Designing a minibinder against a probable nitronate monooxygenase

The target surface covered by this binder consists largely of loops, flanked by helices rich in charged side chains. The target is a probable nitronate monooxygenase from Peptoniphilaceae, and the binder is a helical protein of 73 residues. All structures and binding effects here are model predictions, and experiments might show otherwise.

Target sequence: MDLKKLLDIKYPILQGGMAHIAKGEFAGAVSSAGGLGIIGSGGMDTYELRENIRALRNITDNPFGVNLMMLRPDIDELIKVLLEEDVKIITVGAGTYEKFADKFISKNIKVLPVVSSPIQIKRYEALEPIAFIAEGLEAGGHIGQMTTITLIPQAIAQTKRPIIAAGGIASGREIFAAEVLGASGVQIGTGFLFTKECPIHENYKKLLLKSNSSKVTVIGNINGIPMRVLKNKMTREYQKLERNNSTLELENFTLGRLKKAVIEGDVENGSVMTGLSVGSFNSIISVKEYIEKLMSEYKEIKNEYKNKR

Starting binder: MFSELIKEDLRGYIILMYLGFTFTVKDVLDYMKENVSEDEYKEFKEAITKVVKKYGNKGNITPSNIKELLRIN

The two are predicted to dock like this:
């Protein structure tokens, strides 16, 4: 199963469809560079989604995807936009797409469910997805319980469909390591935050550049929705409330805080989502430069391993 | 006792509420009716009705409602 052929892309590298971050011009830069750009619809209404699809298409004719959260109350309206705009690739999370599976098949829409455990693969197998994105807890934002190194082999045992490794992938070495585990490609979130085209606020980029893995924490465990973020004033306040079992005070505490960090640049009171790989980056480069670096590193490591045989 | 897939969907609702979406009890029940067994749906409907009544929510479910459902199982 060759993921590049299945998605008609040059490199087996997907950009994570991050809500509020993965806008059309950013995803377009990724697709133009030969990866799969993915528009993050989680922060968009139907009008914004259509605008972002068209913005992407002004940049490239290459394939791209749209991430959908299936539980949204307006999901039918979003899918109508995707059909009208002739979108051919979607990633799905937060609920099943069973209601729409026959329509996606009839329109030749390629579906990639995002999963954090092997049991989730069984949920989607009969719906004929093209591949699975298996996301380990090293990822930024909302996380599951399994590490990438443990999740990928178990996901591969559950299906004959290609597995795309996500979480902790920062360099060509990790791409090769994911290949050894049996993955057909990778999805990267954190590394693309360190790109010129990523539209996060400059304050967000500056904080990421000063950070390493010791600056990362997880909040939201008390609510059953752990979220990986950089330590800041907001996380210290959240964790104080958590220790005091202040459940009602926590109910709306994180509402709007991702948007605060991403758009407003309030990195002390906003949720600065990042993965554990944050410490692997020390500069802002273009999307094209990053993808070329990843592929150069991957080829070099693969050749070294081949020569050690 | 709710399945791991029902629990994952419940966590998905909290994530979407964190992003600013609102859901009525009907929204959640309609989704579950289509996606779980009749026995699971009946159990879920009883549980969510009790939780919503306990917290006094008249229209939309809350993260606290969902968190309570996750503890029931």
């Amino acid at each position: 199963m060759d993921l590049k052929k299945l998605l008609d892309i040059k490199y087996p590298i997907l950009q994570g469809g991050m809500a509020h971050i993965a806008k059309g011009e950013f995803a377009g830069a990724v697709s133009s560079a030969g990866g799969l750009g993915i528009i993050g619809s989680g922060g968009m209404d139907t009008y914004e989604l259509r605008e972002n699809i068209r913005a992407l298409r002004n940049i490239t004719d290459n394939p791209f995807g749209v991430n959908l959260m299936m539980l949204r109350p307006d999901i039918d309206e979003l899918i109508k936009v995707l059909l009208e705009e002739d979108v051919k690739i979607i990633t799905v999370g937060a609920g099943t797409y069973e209601k729409f599976a026959d329509k996606f098949i009839s329109k030749n829409i390629k579906v990639l469910p995002v999963v954090s455990s092997p049991i989730q693969i069984k949920r989607y197998e009969a719906l004929e997805p093209i591949a699975f994105i298996a996301e380990g807890l090293e990822a930024g934002g909302h996380i599951g319980q399994m590490t990438t190194i443990t999740l990928i082999p178990q996901a591969i045992a559950q299906t004959k469909r290609p597995i795309i490794a996500a979480g902790g992938i920062a360099s060509g070495r990790e791409i090769f390591a994911a290949e050894v585990l049996g993955a057909s490609g990778v999805q990267i979130g954190t590394g693309f935050l360190f790109t010129k085209e990523c539209p996060i606020h400059e304050n967000y980029k500056k904080l990421l550049l000063k950070s390493n893995s010791s600056k990362v924490t997880v909040i939201g465990n008390i609510n059953g929705i752990p979220m990986r973020v950089l330590k800041n004033k907001m996380t210290r306040e959240y964790q104080k409330l958590e220790r005091n079992n202040s459940t009602l005070e926590l109910e709306n505490f994180t509402l709007g805080r991702l948007k605060k960090a991403v758009i407003e640049g309030d990195v002390e009171n906003g949720s600065v989502m990042t993965g554990l790989s944050v410490g692997s980056f020390n500069s802002i480069i273009s999307v094209k430069e990053y993808i070329e670096k990843l592929m150069s590193e991957y080829k070099e490591i693969k050749n070294e391993y081949k020569n050690k045989r | 006792m709710f399945s791991e897939l029902i629990k994952e969907d419940l966590r998905g609702y909290i994530i979407l509420m964190y992003l600013g979406f609102t859901f009525t009890v009907k929204d959640v029940l309609d989704y579950m009716k289509e996606n779980v067994s009749e026995d699971e749906y009946k159990e879920f409907k009883e549980a969510i009705t009790k939780v919503v009544k306990k917290y006094g929510n008249k229209g939309n479910i809350t993260p606290s409602n969902i968190k309570e459902l996750l503890r029931i199982n």

Each trial mutates the parent, meaning the best design so far. Mutated residues belong to the binder, and the partners they touch belong to the target.

Trial 1 changes Leu19 to His, Phe21 to Leu and Tyr31 to Met. Leu19 rests on Ala19 and Met69 of the target, Phe21 on Arg72 and Pro73, and Tyr31 touches Leu71 and hydrogen bonds to Thr96 and Arg123. With these mutations, binding is expected to decrease sharply. Each replacement keeps just part of the old packing, and Met cannot stand in for the tyrosine hydroxyl, so the losses probably add up.

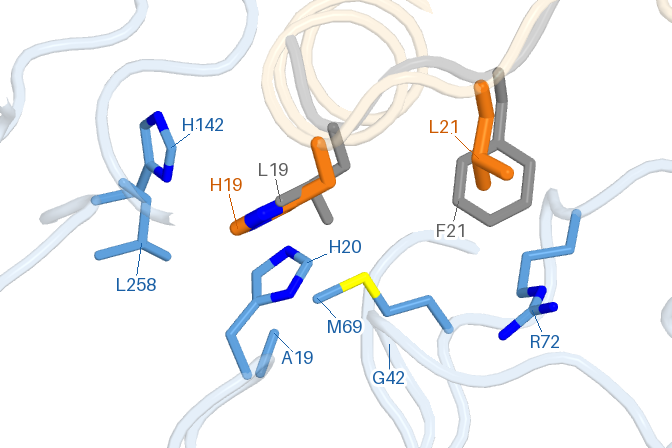
Leu19 to His and Phe21 to Leu near target Ala19, Met69 and Arg72, with old side chains gray, new ones orange and target residues blue. Throughout, dashed lines are the polar contacts of just the one model drawn; the text follows the consensus of the predictions, so the two can differ.

Trial 2 changes Glu8 to Ser, Leu16 to Tyr and Tyr18 to Ile, all in helix 1. Glu8 grazes Gln120, Leu16 lies against Met69, Leu71 and Arg72, and Tyr18 brushes His142 and Thr254 through Gly256. Where these changes are made, predicted affinity falls steeply. Yet Ser8 hydrogen bonds to Gln120, Tyr16 to the Ala94 backbone, and Ile18 packs against Thr254 and Leu255. These added contacts do not explain the decline.

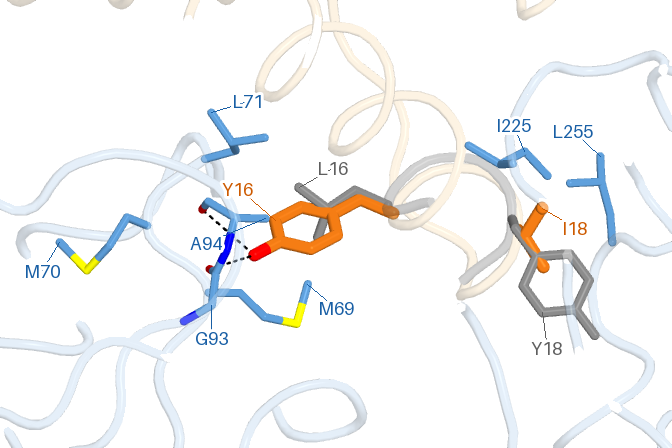
Tyr18 to Ile and Leu16 to Tyr, with target Met69, Leu71, Ala94 and Leu255.

Trial 3 changes Ile15 to Tyr, Tyr18 to Leu and Pro63 to His. Ile15 touches His142, Tyr18 has only its glancing contacts, and Pro63 in helix 4 meets Glu251. This variant is predicted to bind about as well as the parent. Tyr15 adds Met69 and Met227, Leu18 settles against Ile225 and Thr254, and His63 reaches Asn223. Losses elsewhere, including the hydrogen bond from binder Thr62 to Glu251, may offset the gains.

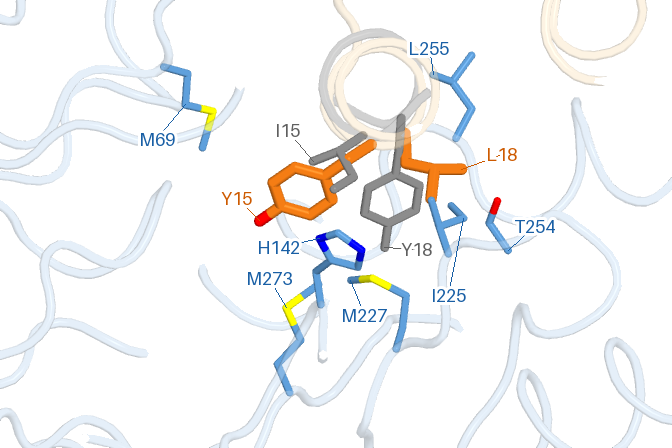
Tyr18 to Leu and Ile15 to Tyr, with target His142, Ile225, Met227 and Thr254.

Trial 4 changes Ile15 to Met, Tyr18 to Arg and Phe21 to Ile, at positions facing His142, the Thr254 loop region and the Arg72–Pro73 pair, respectively. In the model, the set helps binding, and all three mutations enter the parent. Met15 keeps His142 and Ile21 keeps only Arg72. Arg18 hydrogen bonds to His142, Thr254 and the Ile225 backbone while packing against Ile225 and Met227. Its long stem and polar tip plausibly suit this mixed site, though no mutation is tested alone.

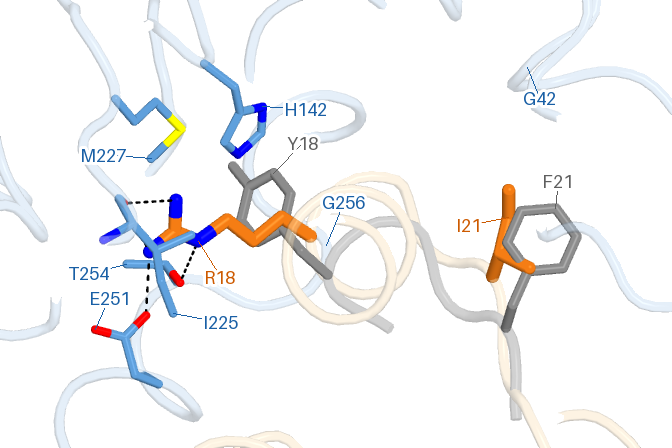
Tyr18 to Arg and Phe21 to Ile, with target His142, Ile225, Met227 and Thr254.

Trial 5 changes Phe23 to Lys, Ser64 to Ala and Lys67 to Gln. Phe23, in a loop, covers Pro73, Ser64 skims Leu248, and Lys67 packs against and hydrogen bonds to Asn223. Next to the parent, the variant is predicted to bind far worse. Gln67 keeps the hydrogen bond, Ala64 makes little contact, and Lys23 stretches along Leu71 through Pro73. Replacing a ring that suits proline with a positive charge near Arg72 may be costly.

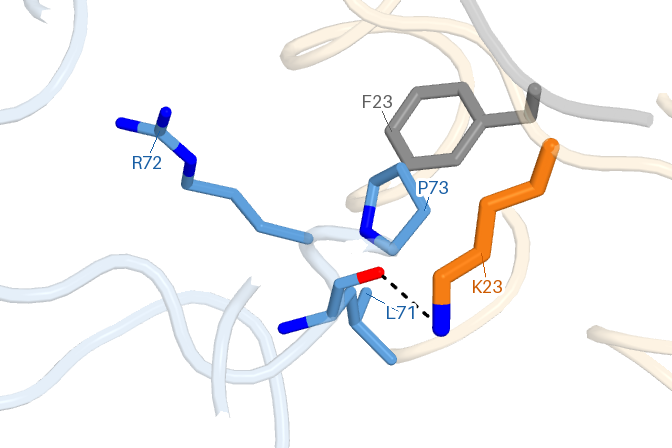
Phe23 to Lys beside target Leu71, Arg72 and Pro73.

Trial 6 changes Leu16 to Phe, Glu34 to Ala and Pro63 to Val. Leu16 sits on Met69, Leu71 and Arg72, Glu34 forms a salt bridge with Lys99, and Pro63 touches Glu251 and Leu255. The computed effect on binding is strongly detrimental. The salt bridge and the Leu255 contact disappear. Phe16 keeps the same partners, but binder Ile21 and Tyr31 lose contacts, suggesting that the ring may displace its neighbors.

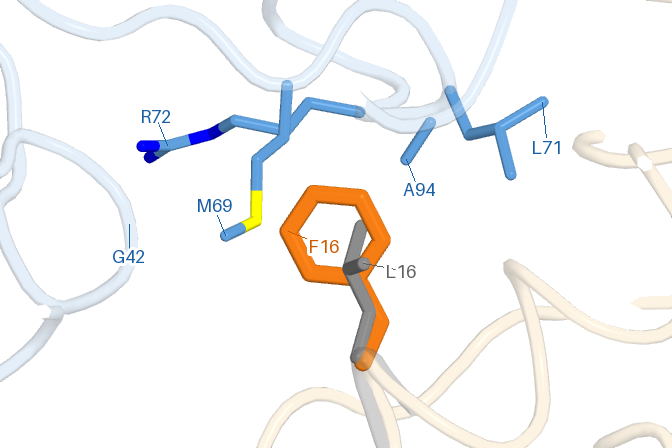
Leu16 to Phe among target Met69, Leu71 and Arg72.

Trial 7 changes Leu5 to Tyr, Asn60 to Val and Ser64 to Asn. Leu5 leans on Arg123, while the other two make little or no contact. Binding is expected to stay level with the parent. Tyr5 adds Ile119 and a hydrogen bond to the Arg123 backbone, and positions 60 and 64 remain peripheral. Binder Arg18 loses Thr254, which may cancel any benefit.

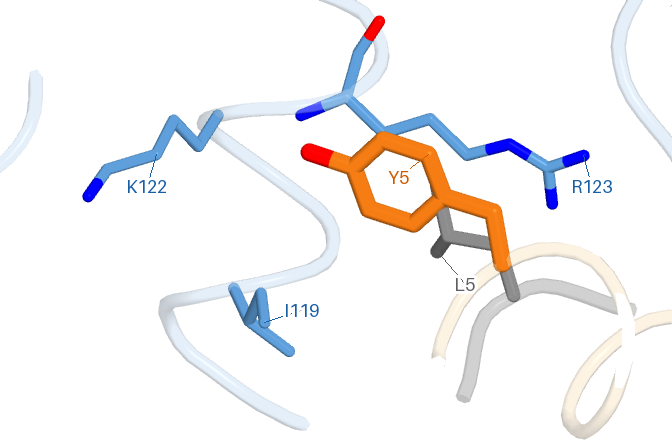
Leu5 to Tyr near target Ile119, Lys122 and Arg123.

Trial 8 changes Leu5 to Ile, Asp9 to Gln and Phe23 to Thr. Leu5 touches Arg123, Asp9 forms a salt bridge with that arginine and contacts Leu71, and Phe23 covers Pro73. Here predicted affinity drops a long way. Ile5 keeps its partner, but neutral Gln9 loses the salt bridge and small Thr23 scarcely reaches Pro73. Either loss could matter.

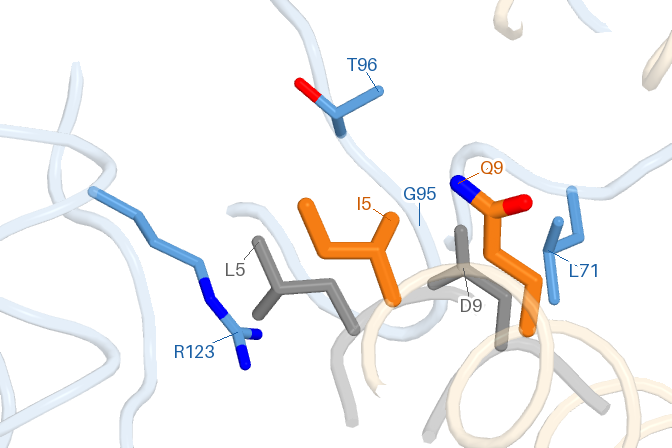
Asp9 to Gln and Leu5 to Ile, with target Leu71, Thr96 and Arg123.

Trial 9 changes Leu16 to Phe, Asp27 to Glu and Pro63 to Phe. Leu16 occupies the Met69–Leu71 patch, Asp27 touches Pro73, and Pro63 meets Glu251 and Leu255. This variant is predicted to bind much worse. Glu27 keeps Pro73, Phe63 trades Leu255 for Asn223 and Thr247, and Phe16 adds Ala94. Binder Ile21 and Tyr31 lose the same contacts as in trial 6, again suggesting crowding at position 16.

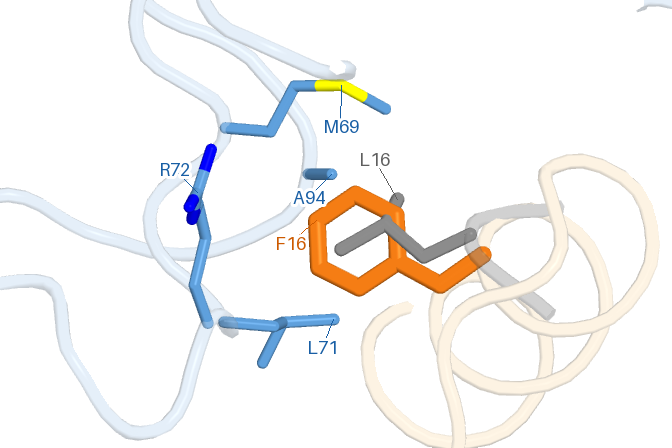
Leu16 to Phe with target Met69, Leu71, Arg72 and Ala94.

Trial 10 changes Phe23 to Glu, Pro63 to Phe and Ser64 to Trp. The old residues touch Pro73, Glu251 with Leu255, and, faintly, Leu248. In the model, the set hurts binding badly. Glu23 has no lasting partner, Phe63 again leaves Leu255, and Trp64 only grazes Thr247. Every replacement of Phe23 has accompanied a large decline, so its ring probably matters.

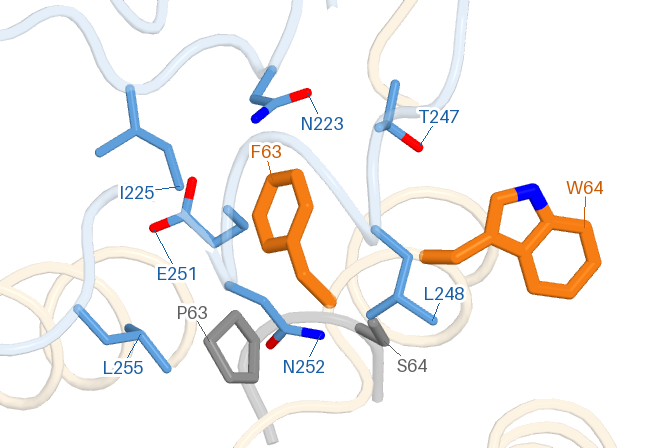
Pro63 to Phe and Ser64 to Trp near target Asn223, Thr247, Glu251 and Leu255.

Trial 11 changes Gly12 to Phe, Tyr13 to Asn and Arg18 to Phe. Gly12 lies just within reach of Leu71, Tyr13 packs against it, and Arg18 holds its network around His142. Next to the parent, predicted binding is far worse. The model cannot place this binder reliably, so new contacts are unknown. Bulk at position 12 and the lost arginine are both plausible causes.

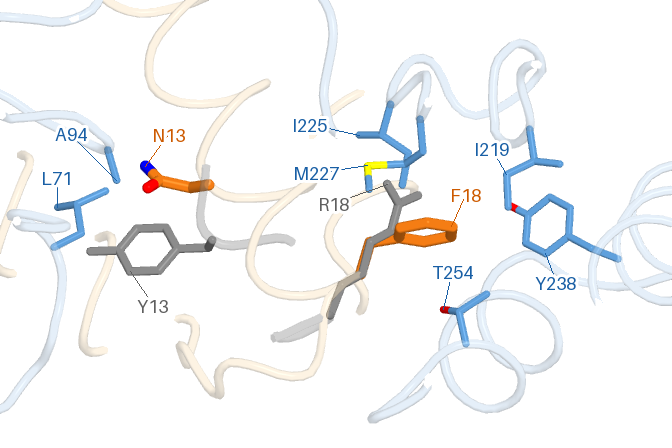
Arg18 to Phe and Tyr13 to Asn, with target Leu71, Ile225 and Thr254.

Trial 12 changes Leu5 to Phe, Arg11 to Tyr and Arg18 to Lys. Leu5 touches Arg123, Arg11 touches Ile225, and Arg18 links His142, Ile225 and Thr254. The computed effect on binding is about neutral. Phe5 keeps Arg123 and Tyr11 adds Gly224. Lys18 gives up the network but retains Ile225 and hydrogen bonds to the Glu251 backbone, so a long, positive side chain may suffice.

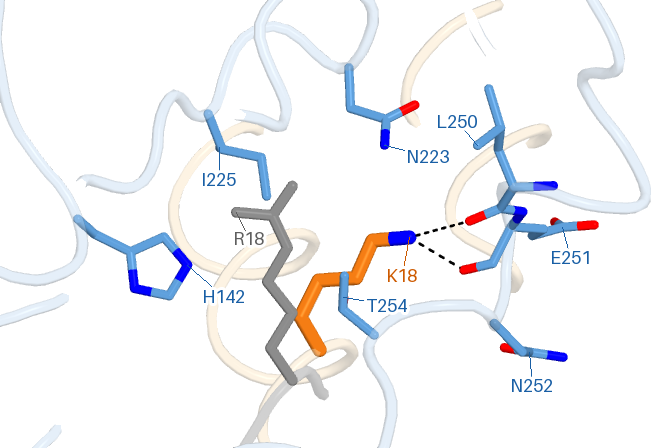
Arg18 to Lys with target His142, Ile225, Glu251 and Thr254.

Trial 13 changes Tyr13 to His, Arg18 to Gln and Pro63 to Arg. Their parent contacts are Leu71, the His142 network, and Glu251 with Leu255, respectively. Binding is expected to decrease. His13 keeps Leu71, and Arg63 hydrogen bonds to Thr254 and nearby backbone, but Gln18 retains only its bond to His142. Being shorter and uncharged, it probably fills the site less well than Arg or Lys.

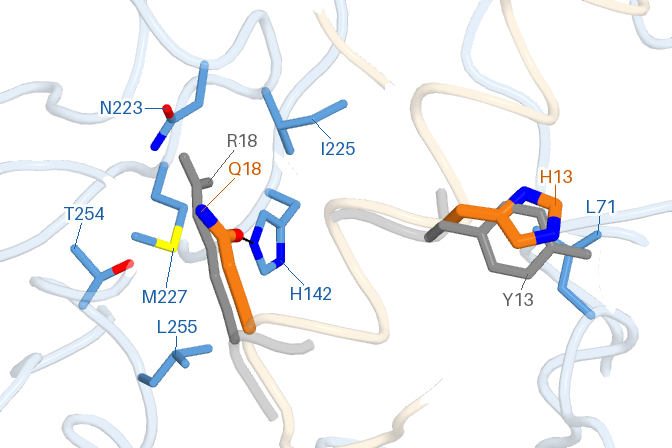
Arg18 to Gln and Tyr13 to His, with target Leu71, His142, Ile225 and Thr254.

Trial 14 changes Leu5 to Tyr, Tyr55 to Leu and Lys67 to Val. Leu5 touches Arg123, Tyr55 in helix 3 has no stable partner, and Lys67 hydrogen bonds to Asn223. With these changes, predicted affinity climbs, and all three are kept. Tyr5 adds Ile119, Val67 gives up the hydrogen bond, and both Leu55 and Val67 pack against Leu248. Since Tyr5 also appears in the neutral trial 7, this new hydrophobic cluster is the likelier cause.

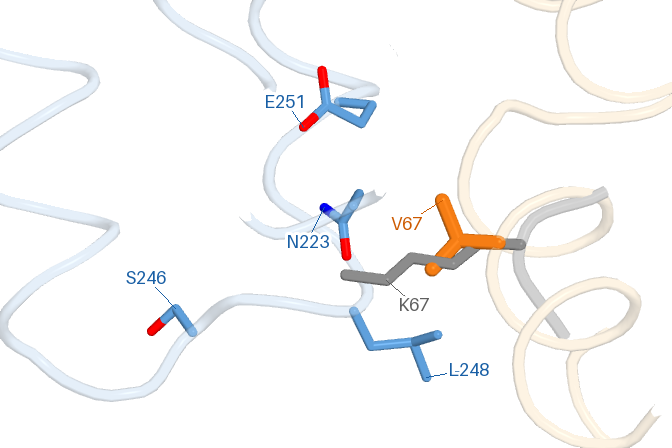
Lys67 to Val beside target Asn223 and Leu248.

The best design overall combines the mutations of trials 4 and 14. It is predicted to bind far better than the start, with a confidently modelled interface.

Final binder: MFSEYIKEDLRGYIMLMRLGITFTVKDVLDYMKENVSEDEYKEFKEAITKVVKKLGNKGNITPSNIVELLRIN

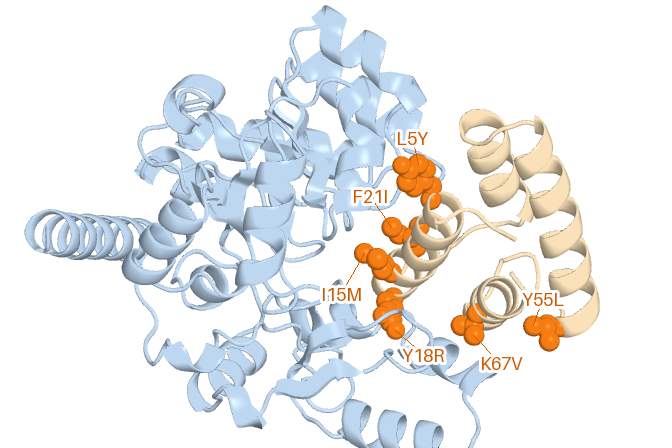
The whole final complex, with the target pale blue, the binder pale orange and side chains that differ from the start as orange spheres.

The predictions favor an interface carried mainly by binder helix 1, although grouped mutations make each assignment tentative. Position 18 prefers a long, positive side chain, with Arg reaching target His142, Ile225 and Thr254. Leucines at binder positions 16 and 19 suit the target's Met69 patch, and binder Phe23 and Tyr31 supply rings for target Pro73 and Leu71. Acids at binder positions 9 and 34 pair with target Arg123 and Lys99, while aliphatic residues at 55 and 67 cover target Leu248. Position 5 tolerates an aromatic ring. The predictions argue against rings at 16, polar replacements at 23, removing those acids and, less certainly, bulk at 12 or Phe at 63.